Designing a minibinder for the terminase small subunit

The target is the terminase small subunit from Bacillota: MANNEIRNQQKDFVKHYLALRKKNATQAAINAGYSEKTASSQASQLLKNPKVLEYLKSEEEALTQALWDEFTFDALEARKVLYEVMSDPMSKDSDRLAAAKDLLDRAGFKSADKVEYSGKDGEPVTFKIEL

The starting binder: SSERARLLFYFARVFLIAYEMQQSGADDNKEGKKKLLKMIKKAYKKSKDFPHFREIFKERIDRLEEIIDLM

Computed backbone of the complex, before any changes:
């Protein structure tokens, strides 16, 4: 019941400030409805307010989490592509084996198995993506 | 063709590596995020003829740059 911590205008400031990538606090204050005459001073005071800073941190964390939720969905889509490559007889055998290997790795079959599930000549089939 | 299959496999692996970096915390600092950004930008350049992947990579680049700028 307690914690009515910051006002809607202060929340709007934070959202605009993040949208401007923290590069123009005065404009964020203007966008949030603070007077243009005092926006620079109001922005400075907002960025010294501990409750505003707490809300800012929470919103930054939410942005990061939202991006990683998208990467989780991307991984699910990537599995569909690997299935398509593995299942396509028009793909090279080495590409099909690499796709199958990666799908097995994702399903929890450990990398120790990749050494034992080599091609006909006994060589491991691996793919690397350079970072 | 084999070049097309190799590119599709490469694109799929980029997303899986990004997910694994997040799960392991390898991207928790600014340098880790910059490394991930470079990898996705490289995929974006290679995705010219693959509109679906290109659109996704562009969006992820924009958001990752936003997050890096906030750090």
């Amino acid at each position: 019941m307690a914690n009515n911590e910051i006002r809607n205008q202060q929340k709007d400031f934070v959202k605009h400030y993040l949208a401007l990538r923290k590069k123009n606090a005065t404009q964020a204050a203007i966008n949030a409805g603070y007077s243009e005459k005092t926006a620079s001073s109001q922005a400075s005071q907002l960025l010294k307010n501990p409750k505003v800073l707490e809300y800012l941190k929470s919103e930054e964390e939410a942005l990061t989490q939202a991006l990683w939720d998208e990467f989780t969905f991307d991984a699910l889509e990537a599995r569909k592509v690997l299935y398509e490559v593995m299942s396509d007889p028009m793909s090279k055998d080495s590409d099909r084996l690499a796709a199958a290997k990666d799908l097995l790795d994702r399903a929890g079959f450990k990398s120790a198995d990749k050494v034992e599930y080599s091609g006909k000549d006994g060589e491991p089939v691996t793919f690397k993506i350079e970072l | 063709s084999s070049e097309r299959a190799r590119l599709l496999f490469y694109f799929a692996r980029v997303f899986l590596i990004a997910y694994e970096m997040q799960q392991s915390g390898a991207d928790d600092n600014k340098e880790g995020k910059k490394k991930l950004l470079k990898m996705i930008k490289k995929a974006y350049k290679k995705s010219k003829d693959f509109p679906h992947f290109r659109e996704i990579f562009k969006e992820r680049i924009d958001r990752l740059e936003e997050i890096i700028d906030l750090m």

Nothing here is measured at the bench; structures and effects on binding alike are computed predictions.

1. Problem: How does arginine in place of the binder's Lys42 compare with the starting design in affinity? Solution: It is predicted to match it closely. Neither side chain at this helix 2 position keeps contact with the target. The start remains our working design, the one each round builds on.

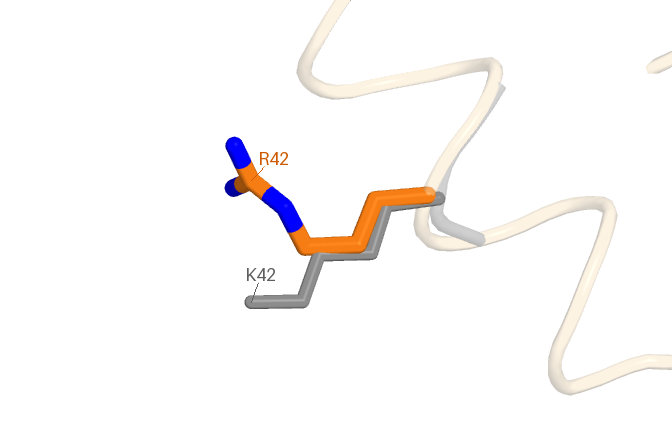
Arginine in place of Lys42, old binder overlaid on the new pose, with the old side chain gray, the new orange, and target residues (blue in close-ups) too distant to appear. Only one of the repeated predictions is pictured each time, with dashes for its possible hydrogen bonds; a bond that most other predictions lack is treated as absent in the text.

2. Problem: Can we put lysine in place of the binder's Arg13 and serine in place of Asp69 without losing binding? Solution: No, predicted binding drops. Arg13 on helix 1 forms a salt bridge with target Asp102, and Asp69 on helix 3 with target Arg21. The variant cannot be placed reliably, and neither change can be singled out.

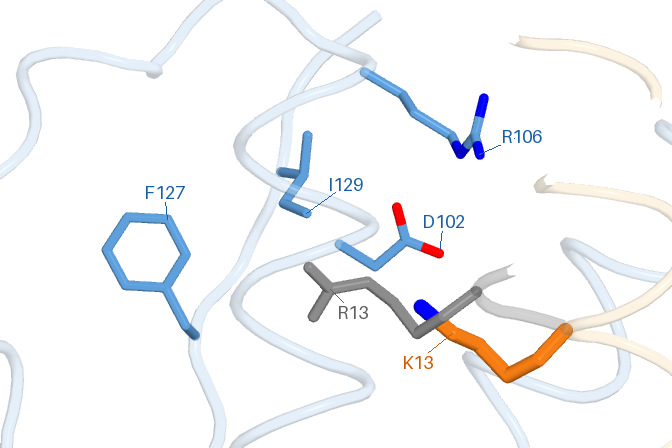
Lysine in place of Arg13, near target Asp102 and Arg106.

3. Problem: Does tyrosine in place of the binder's Leu70 do anything to binding? Solution: Yes, it is predicted to weaken it. Leu70, ending helix 3, nestles against target Leu18, Arg21 and Lys22. A bulky ring may fit poorly there, though the new pose is uncertain.

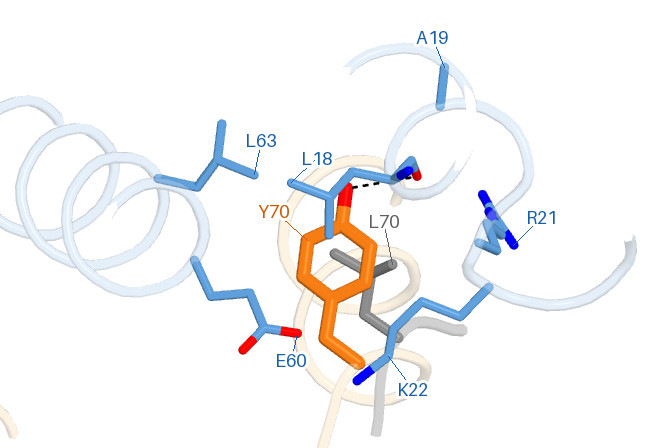
Tyrosine in place of Leu70, near target Leu18, Arg21 and Lys22.

4. Problem: How does a binder with alanine in place of both Leu16 and Glu65 compare with the working design? Solution: Its computed affinity falls short. Leu16 on helix 1 lies against target Ala75, Ala78 and Arg106, while Glu65 on helix 3 only grazes target Arg21. Lost leucine packing is a plausible cause, but the changes come together and yield no dependable pose.

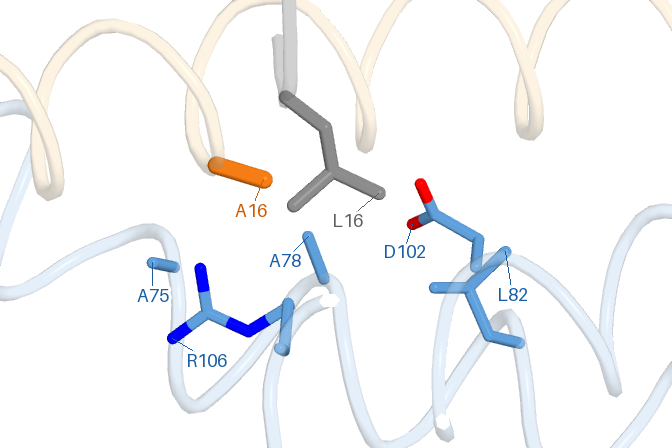
Alanine in place of Leu16, near target Ala75, Ala78 and Arg106.

5. Problem: Can we safely put lysine in place of the binder's Leu36 and arginine in place of Leu64? Solution: No, binding is expected to drop. Leu36 on helix 2 meets target Trp68 and Phe71, and Leu64 on helix 3 meets target Leu67. The new arrangement is unresolved, but charges probably suit this greasy patch poorly.

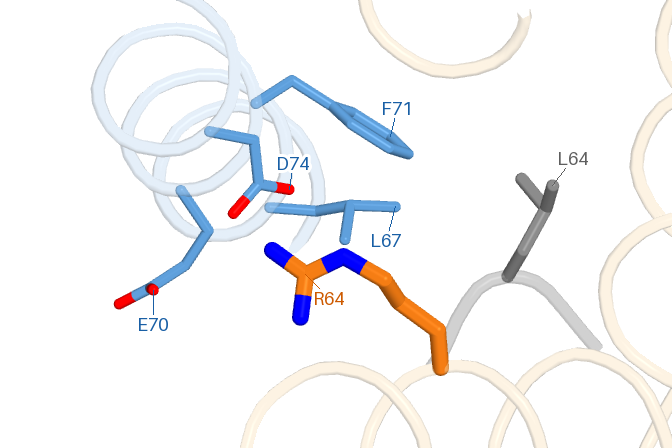
Arginine in place of Leu64, overlaid on the earlier pose, near target Leu67 and Phe71.

6. Problem: Does tyrosine in place of the binder's Ile56 affect binding at all? Solution: Yes, modelled binding weakens. Ile56 on helix 3 merely brushes target Asp74, and the variant has no trustworthy pose, so the contacts do not explain the loss.

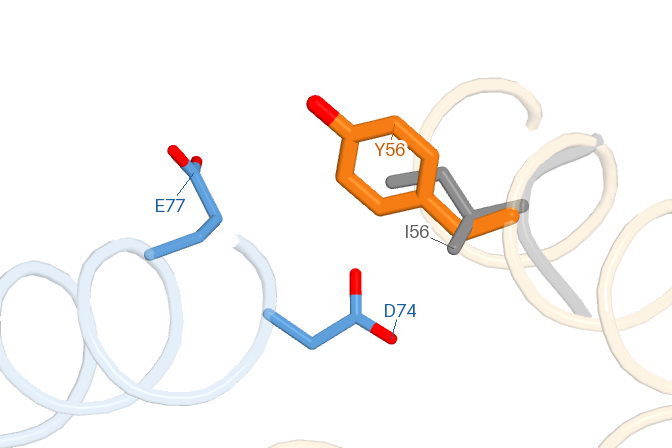
Tyrosine in place of Ile56, near target Asp74 and Glu77.

7. Problem: How does the binder fare with leucine in place of Lys35 and lysine in place of Arg60? Solution: It trails the working design in predicted affinity. Lys35 on helix 2 makes no lasting contact, whereas Arg60 on helix 3 rests on target Phe71 and forms salt bridges with target Glu70 and Asp74. Lysine may not span those acids as arginine does, though paired changes and an uncertain pose leave this open.

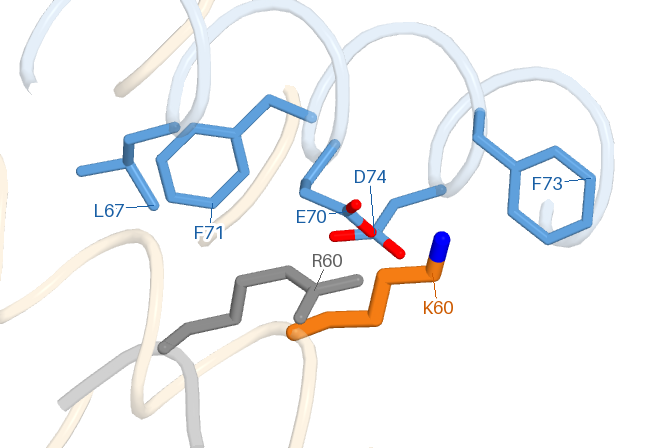
Lysine in place of Arg60, overlaid on the earlier pose, near target Glu70, Phe71 and Asp74.

8. Problem: Can we put isoleucine in place of the binder's Arg13 and tryptophan in place of Phe53 without losing binding? Solution: Yes, predicted binding holds steady. Position 13 trades its salt bridge to target Asp102 for packing against target Leu82, Ala107 and Phe109, while position 53 on helix 3 stays on target Val81. The pose shifts, and binder Glu20 loses its salt bridge to target Arg106. Gains and losses may cancel; the start remains the working design.

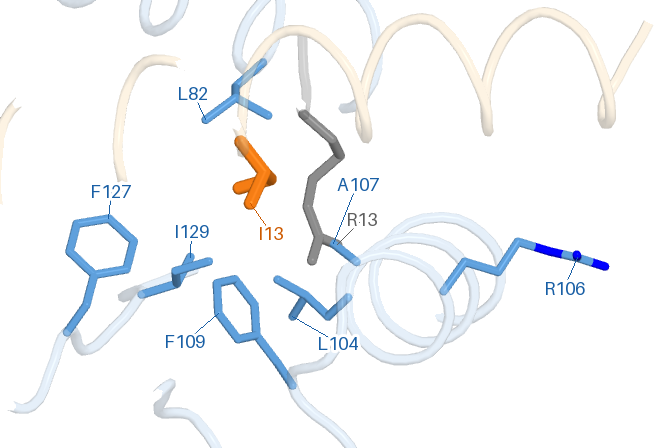
Isoleucine in place of Arg13, near target Leu82, Ala107, Phe109 and Ile129.

9. Problem: Does leucine in place of the binder's Phe15 do anything to binding? Solution: Yes, it greatly strengthens predicted binding. On helix 1, phenylalanine touches target Asp74 and Ala78; leucine here touches only Asp74. No added contact explains the gain, but a smaller side chain may sit more comfortably against the target helix. Leu15 is carried forward.

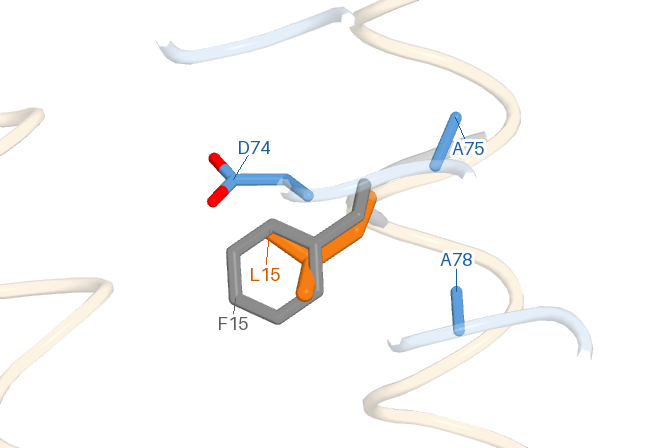
Leucine in place of Phe15, near target Asp74, Ala75 and Ala78.

10. Problem: How does isoleucine in place of the binder's Phe9 compare with the working design? Solution: It is predicted to bind better. This helix 1 position keeps target Leu82 and Ala99, gives up Ala98, and adds Val85 and Asp95. Binder Ser2 also gains a hydrogen bond to target Asp95, suggesting that the compact side chain lets the helix settle. We keep Ile9.

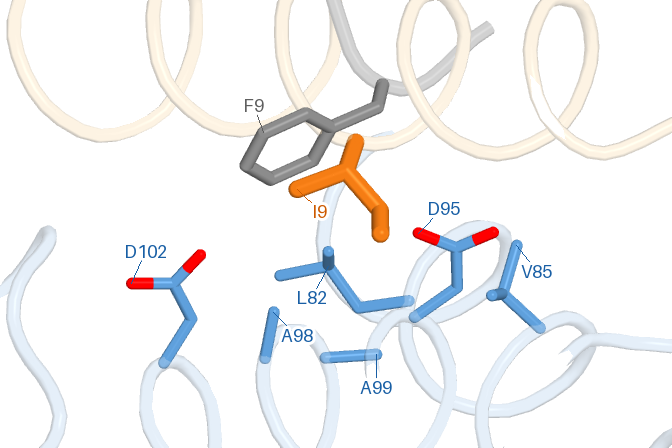
Isoleucine in place of Phe9, near target Leu82, Val85, Asp95 and Ala99.

11. Problem: Can we safely put alanine in place of the binder's Asp27 and lysine in place of His52? Solution: Yes, binding is expected to improve. In the loop, Ala27 touches target Trp68, where aspartate has no stable contact. On helix 3, Lys52 turns histidine's hydrogen bond with target Glu77 into a salt bridge. Binder Arg6 also pairs with target Asp95. Either change could be responsible, and both join the working design.

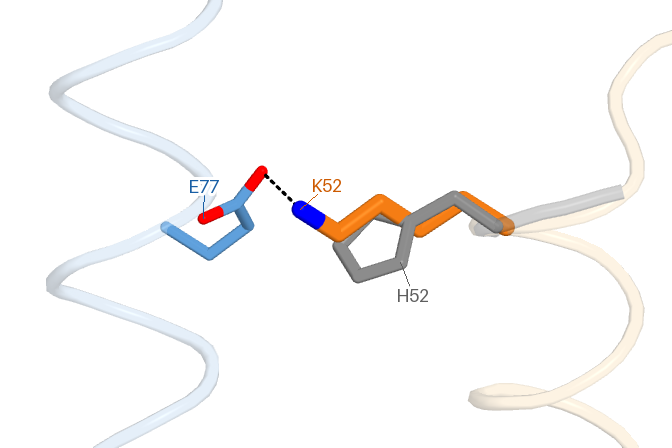
Lysine in place of His52, near target Glu77.

12. Problem: Do glutamate in place of the binder's Arg13 and arginine in place of Glu66 affect binding? Solution: Yes, computed binding weakens sharply. Arg13 pairs with target Asp102, and Glu66 on helix 3 lies against target Arg21. Each reversal could bring like charges together, although no reliable pose confirms it. Neither is kept.

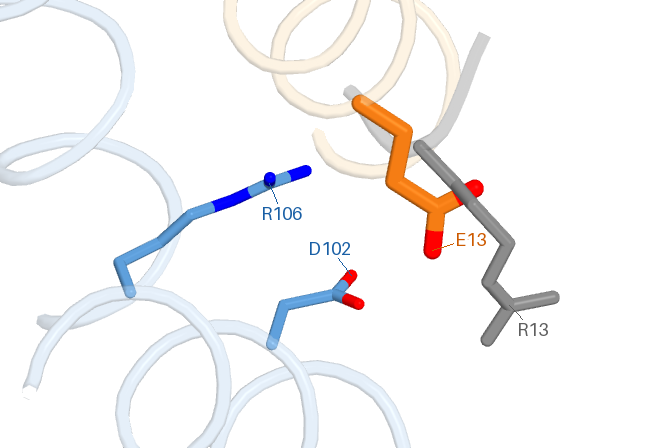
Glutamate in place of Arg13, near target Asp102 and Arg106.

13. Problem: How does the binder fare with leucine in place of Ala5 and tyrosine in place of Leu15? Solution: Its predicted affinity falls far short of the working design's. On helix 1, Leu5 keeps target Asp95 and adds Ser91, while Tyr15 meets target Asp74 and Ala78, as Leu15 now does. Binder Ser2 and Arg6 lose target Asp95, and binder Leu8 loses target Val85. Extra bulk at either position may pry the helix away.

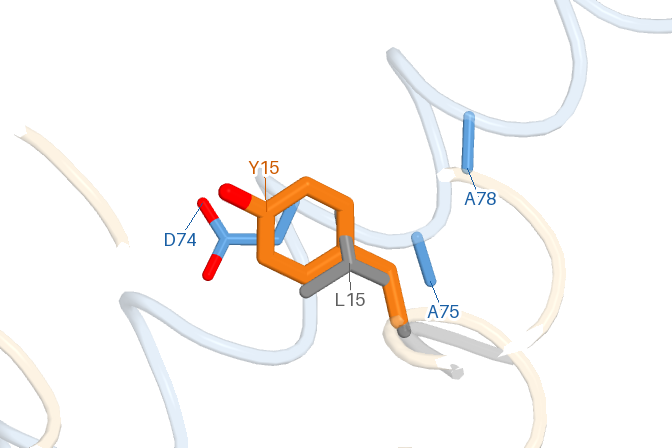
Tyrosine in place of Leu15, near target Asp74, Ala75 and Ala78.

14. Problem: Can we put methionine in place of the binder's Gln22 without losing binding? Solution: Yes, modelled binding holds steady. Both side chains reach from helix 1 to target Trp68, so extra hydrophobicity seems to add little. Gln22 stays.

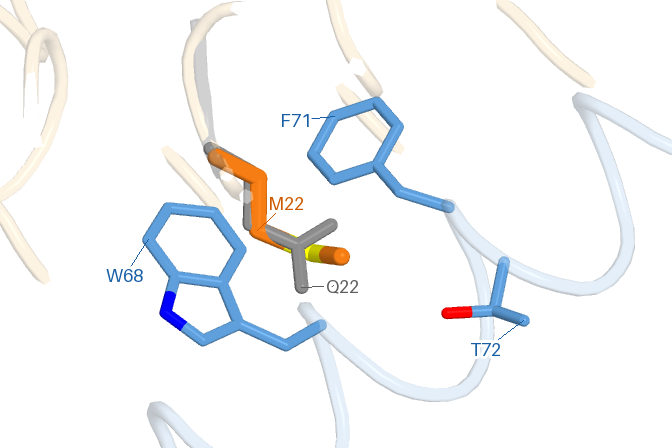
Methionine in place of Gln22, near target Trp68.

15. Problem: Do leucine in place of the binder's Phe53 and methionine in place of Arg60 affect binding? Solution: Yes, they severely weaken predicted binding. Position 53 loses target Val81. Met60 still touches target Phe71 but, being uncharged, forfeits the salt bridges to Glu70 and Asp74. The pose shifts, rearranging helix 1 contacts too. Either loss could matter, and the working design stands.

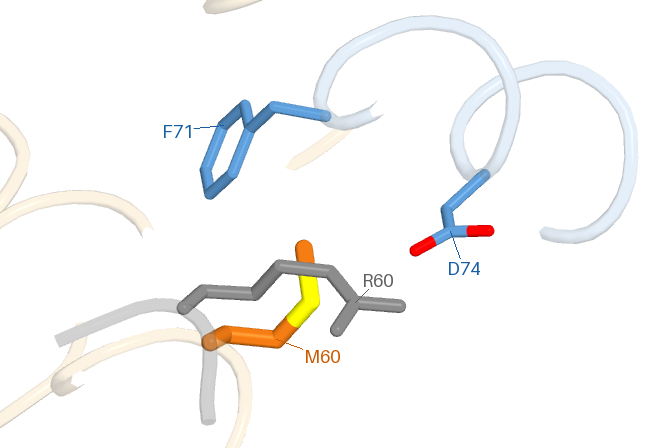
Methionine in place of Arg60, old binder overlaid on the new pose, near target Phe71 and Asp74.

16. Problem: How does the binder fare with asparagine in place of Ile9 and tryptophan in place of Glu20? Solution: It closely matches the working design in computed affinity. Asn9 keeps target Leu82 and Ala99, loses Val85 and hydrogen-bonds to the Asp95 backbone. Position 20 loses target Arg106 and Ala107, and binder Ser2 and Arg6 release target Asp95. The contacts do not readily explain this tolerance, and neither change is kept.

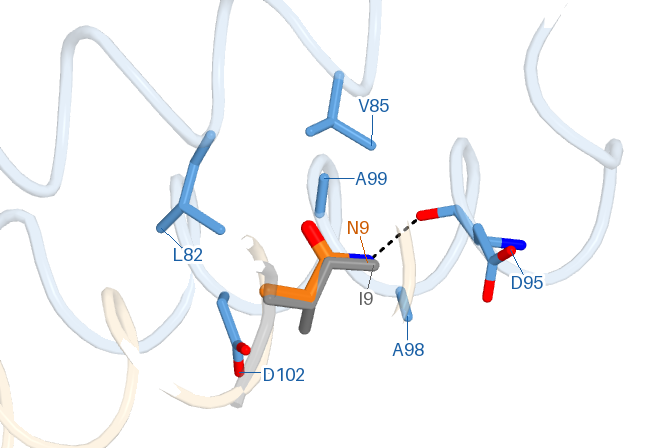
Asparagine in place of Ile9, near target Leu82, Asp95 and Ala99.

17. Problem: Can we safely put glutamine in place of the binder's Tyr19 and methionine in place of Ala27? Solution: Yes, binding is expected to hold. Position 19 on helix 1 keeps target Ala75 but loses Thr72, while Met27 reaches target Phe71 as well as Trp68. Binder Arg6 loses its salt bridge to target Asp95. These effects may offset each other, and the working design is unchanged.

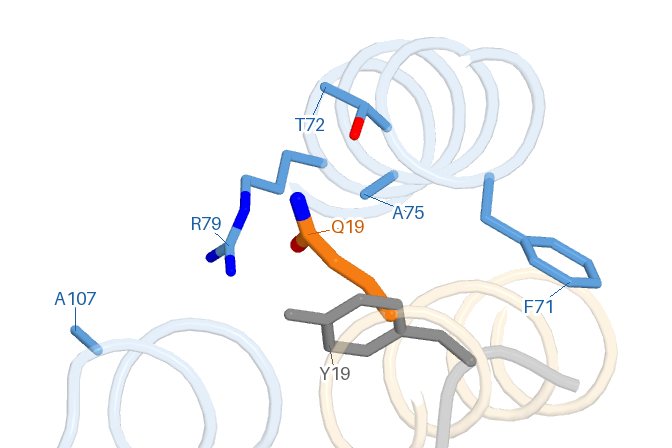
Glutamine in place of Tyr19, near target Thr72 and Ala75.

18. Problem: Does lysine in place of the binder's Gln22 do anything to binding? Solution: Not really; the predicted effect is neutral. Like glutamine and methionine, lysine leans on target Trp68, suggesting that various long, flexible side chains serve here. Gln22 stays.

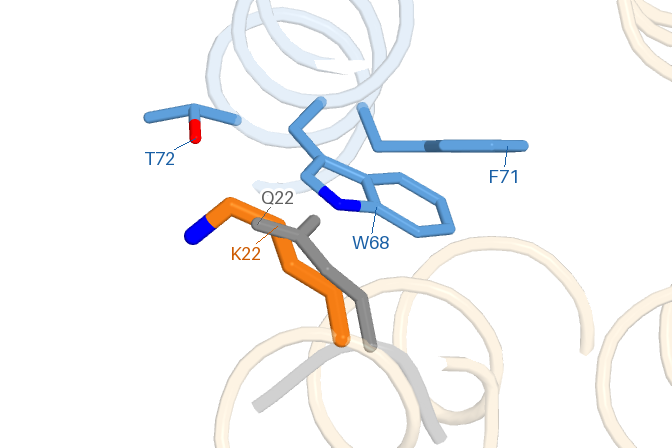
Lysine in place of Gln22, near target Trp68.

The best design carries Ile9, Leu15, Ala27 and Lys52 and is predicted to bind far better than the start: SSERARLLIYFARVLLIAYEMQQSGAADNKEGKKKLLKMIKKAYKKSKDFPKFREIFKERIDRLEEIIDLM

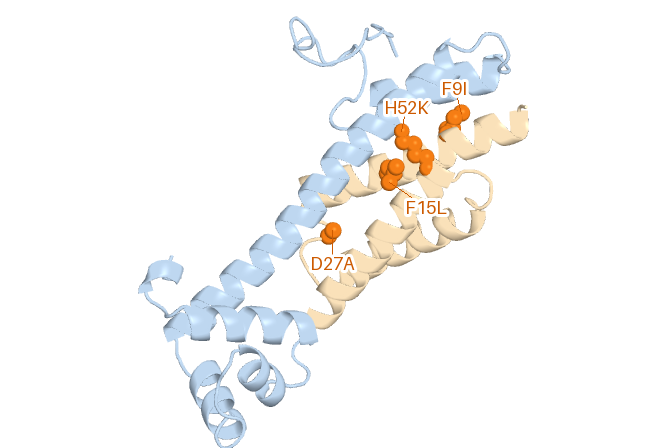
The final complex, target pale blue and binder pale orange, with side chains that differ from the start as orange spheres.

What, then, does this target want? Along binder helix 1, the predictions favor modest, mostly nonpolar side chains against the target surface from Asp74 to Val85. Leucine at 15 is the clearest preference, followed by isoleucine over phenylalanine at 9, and Leu16 appears worth keeping. Elsewhere they favor nonpolar residues at binder positions 27, 36 and 64 around target Leu67, Trp68 and Phe71, an aromatic ring at 53 against target Val81, and leucine at 70 beside target Leu18.

They also favor complementary charges, though this evidence comes from paired changes: binder Arg60 with target Glu70 and Asp74, binder Lys52 with target Glu77, and binder Arg13 with target Asp102, for which nonpolar packing may substitute. Binder positions 22 and 42 tolerate what is tried. The predictions argue against rings at 15, tyrosine at 56 or 70, charges on the greasy patch, and like charges facing target Asp102 or Arg21.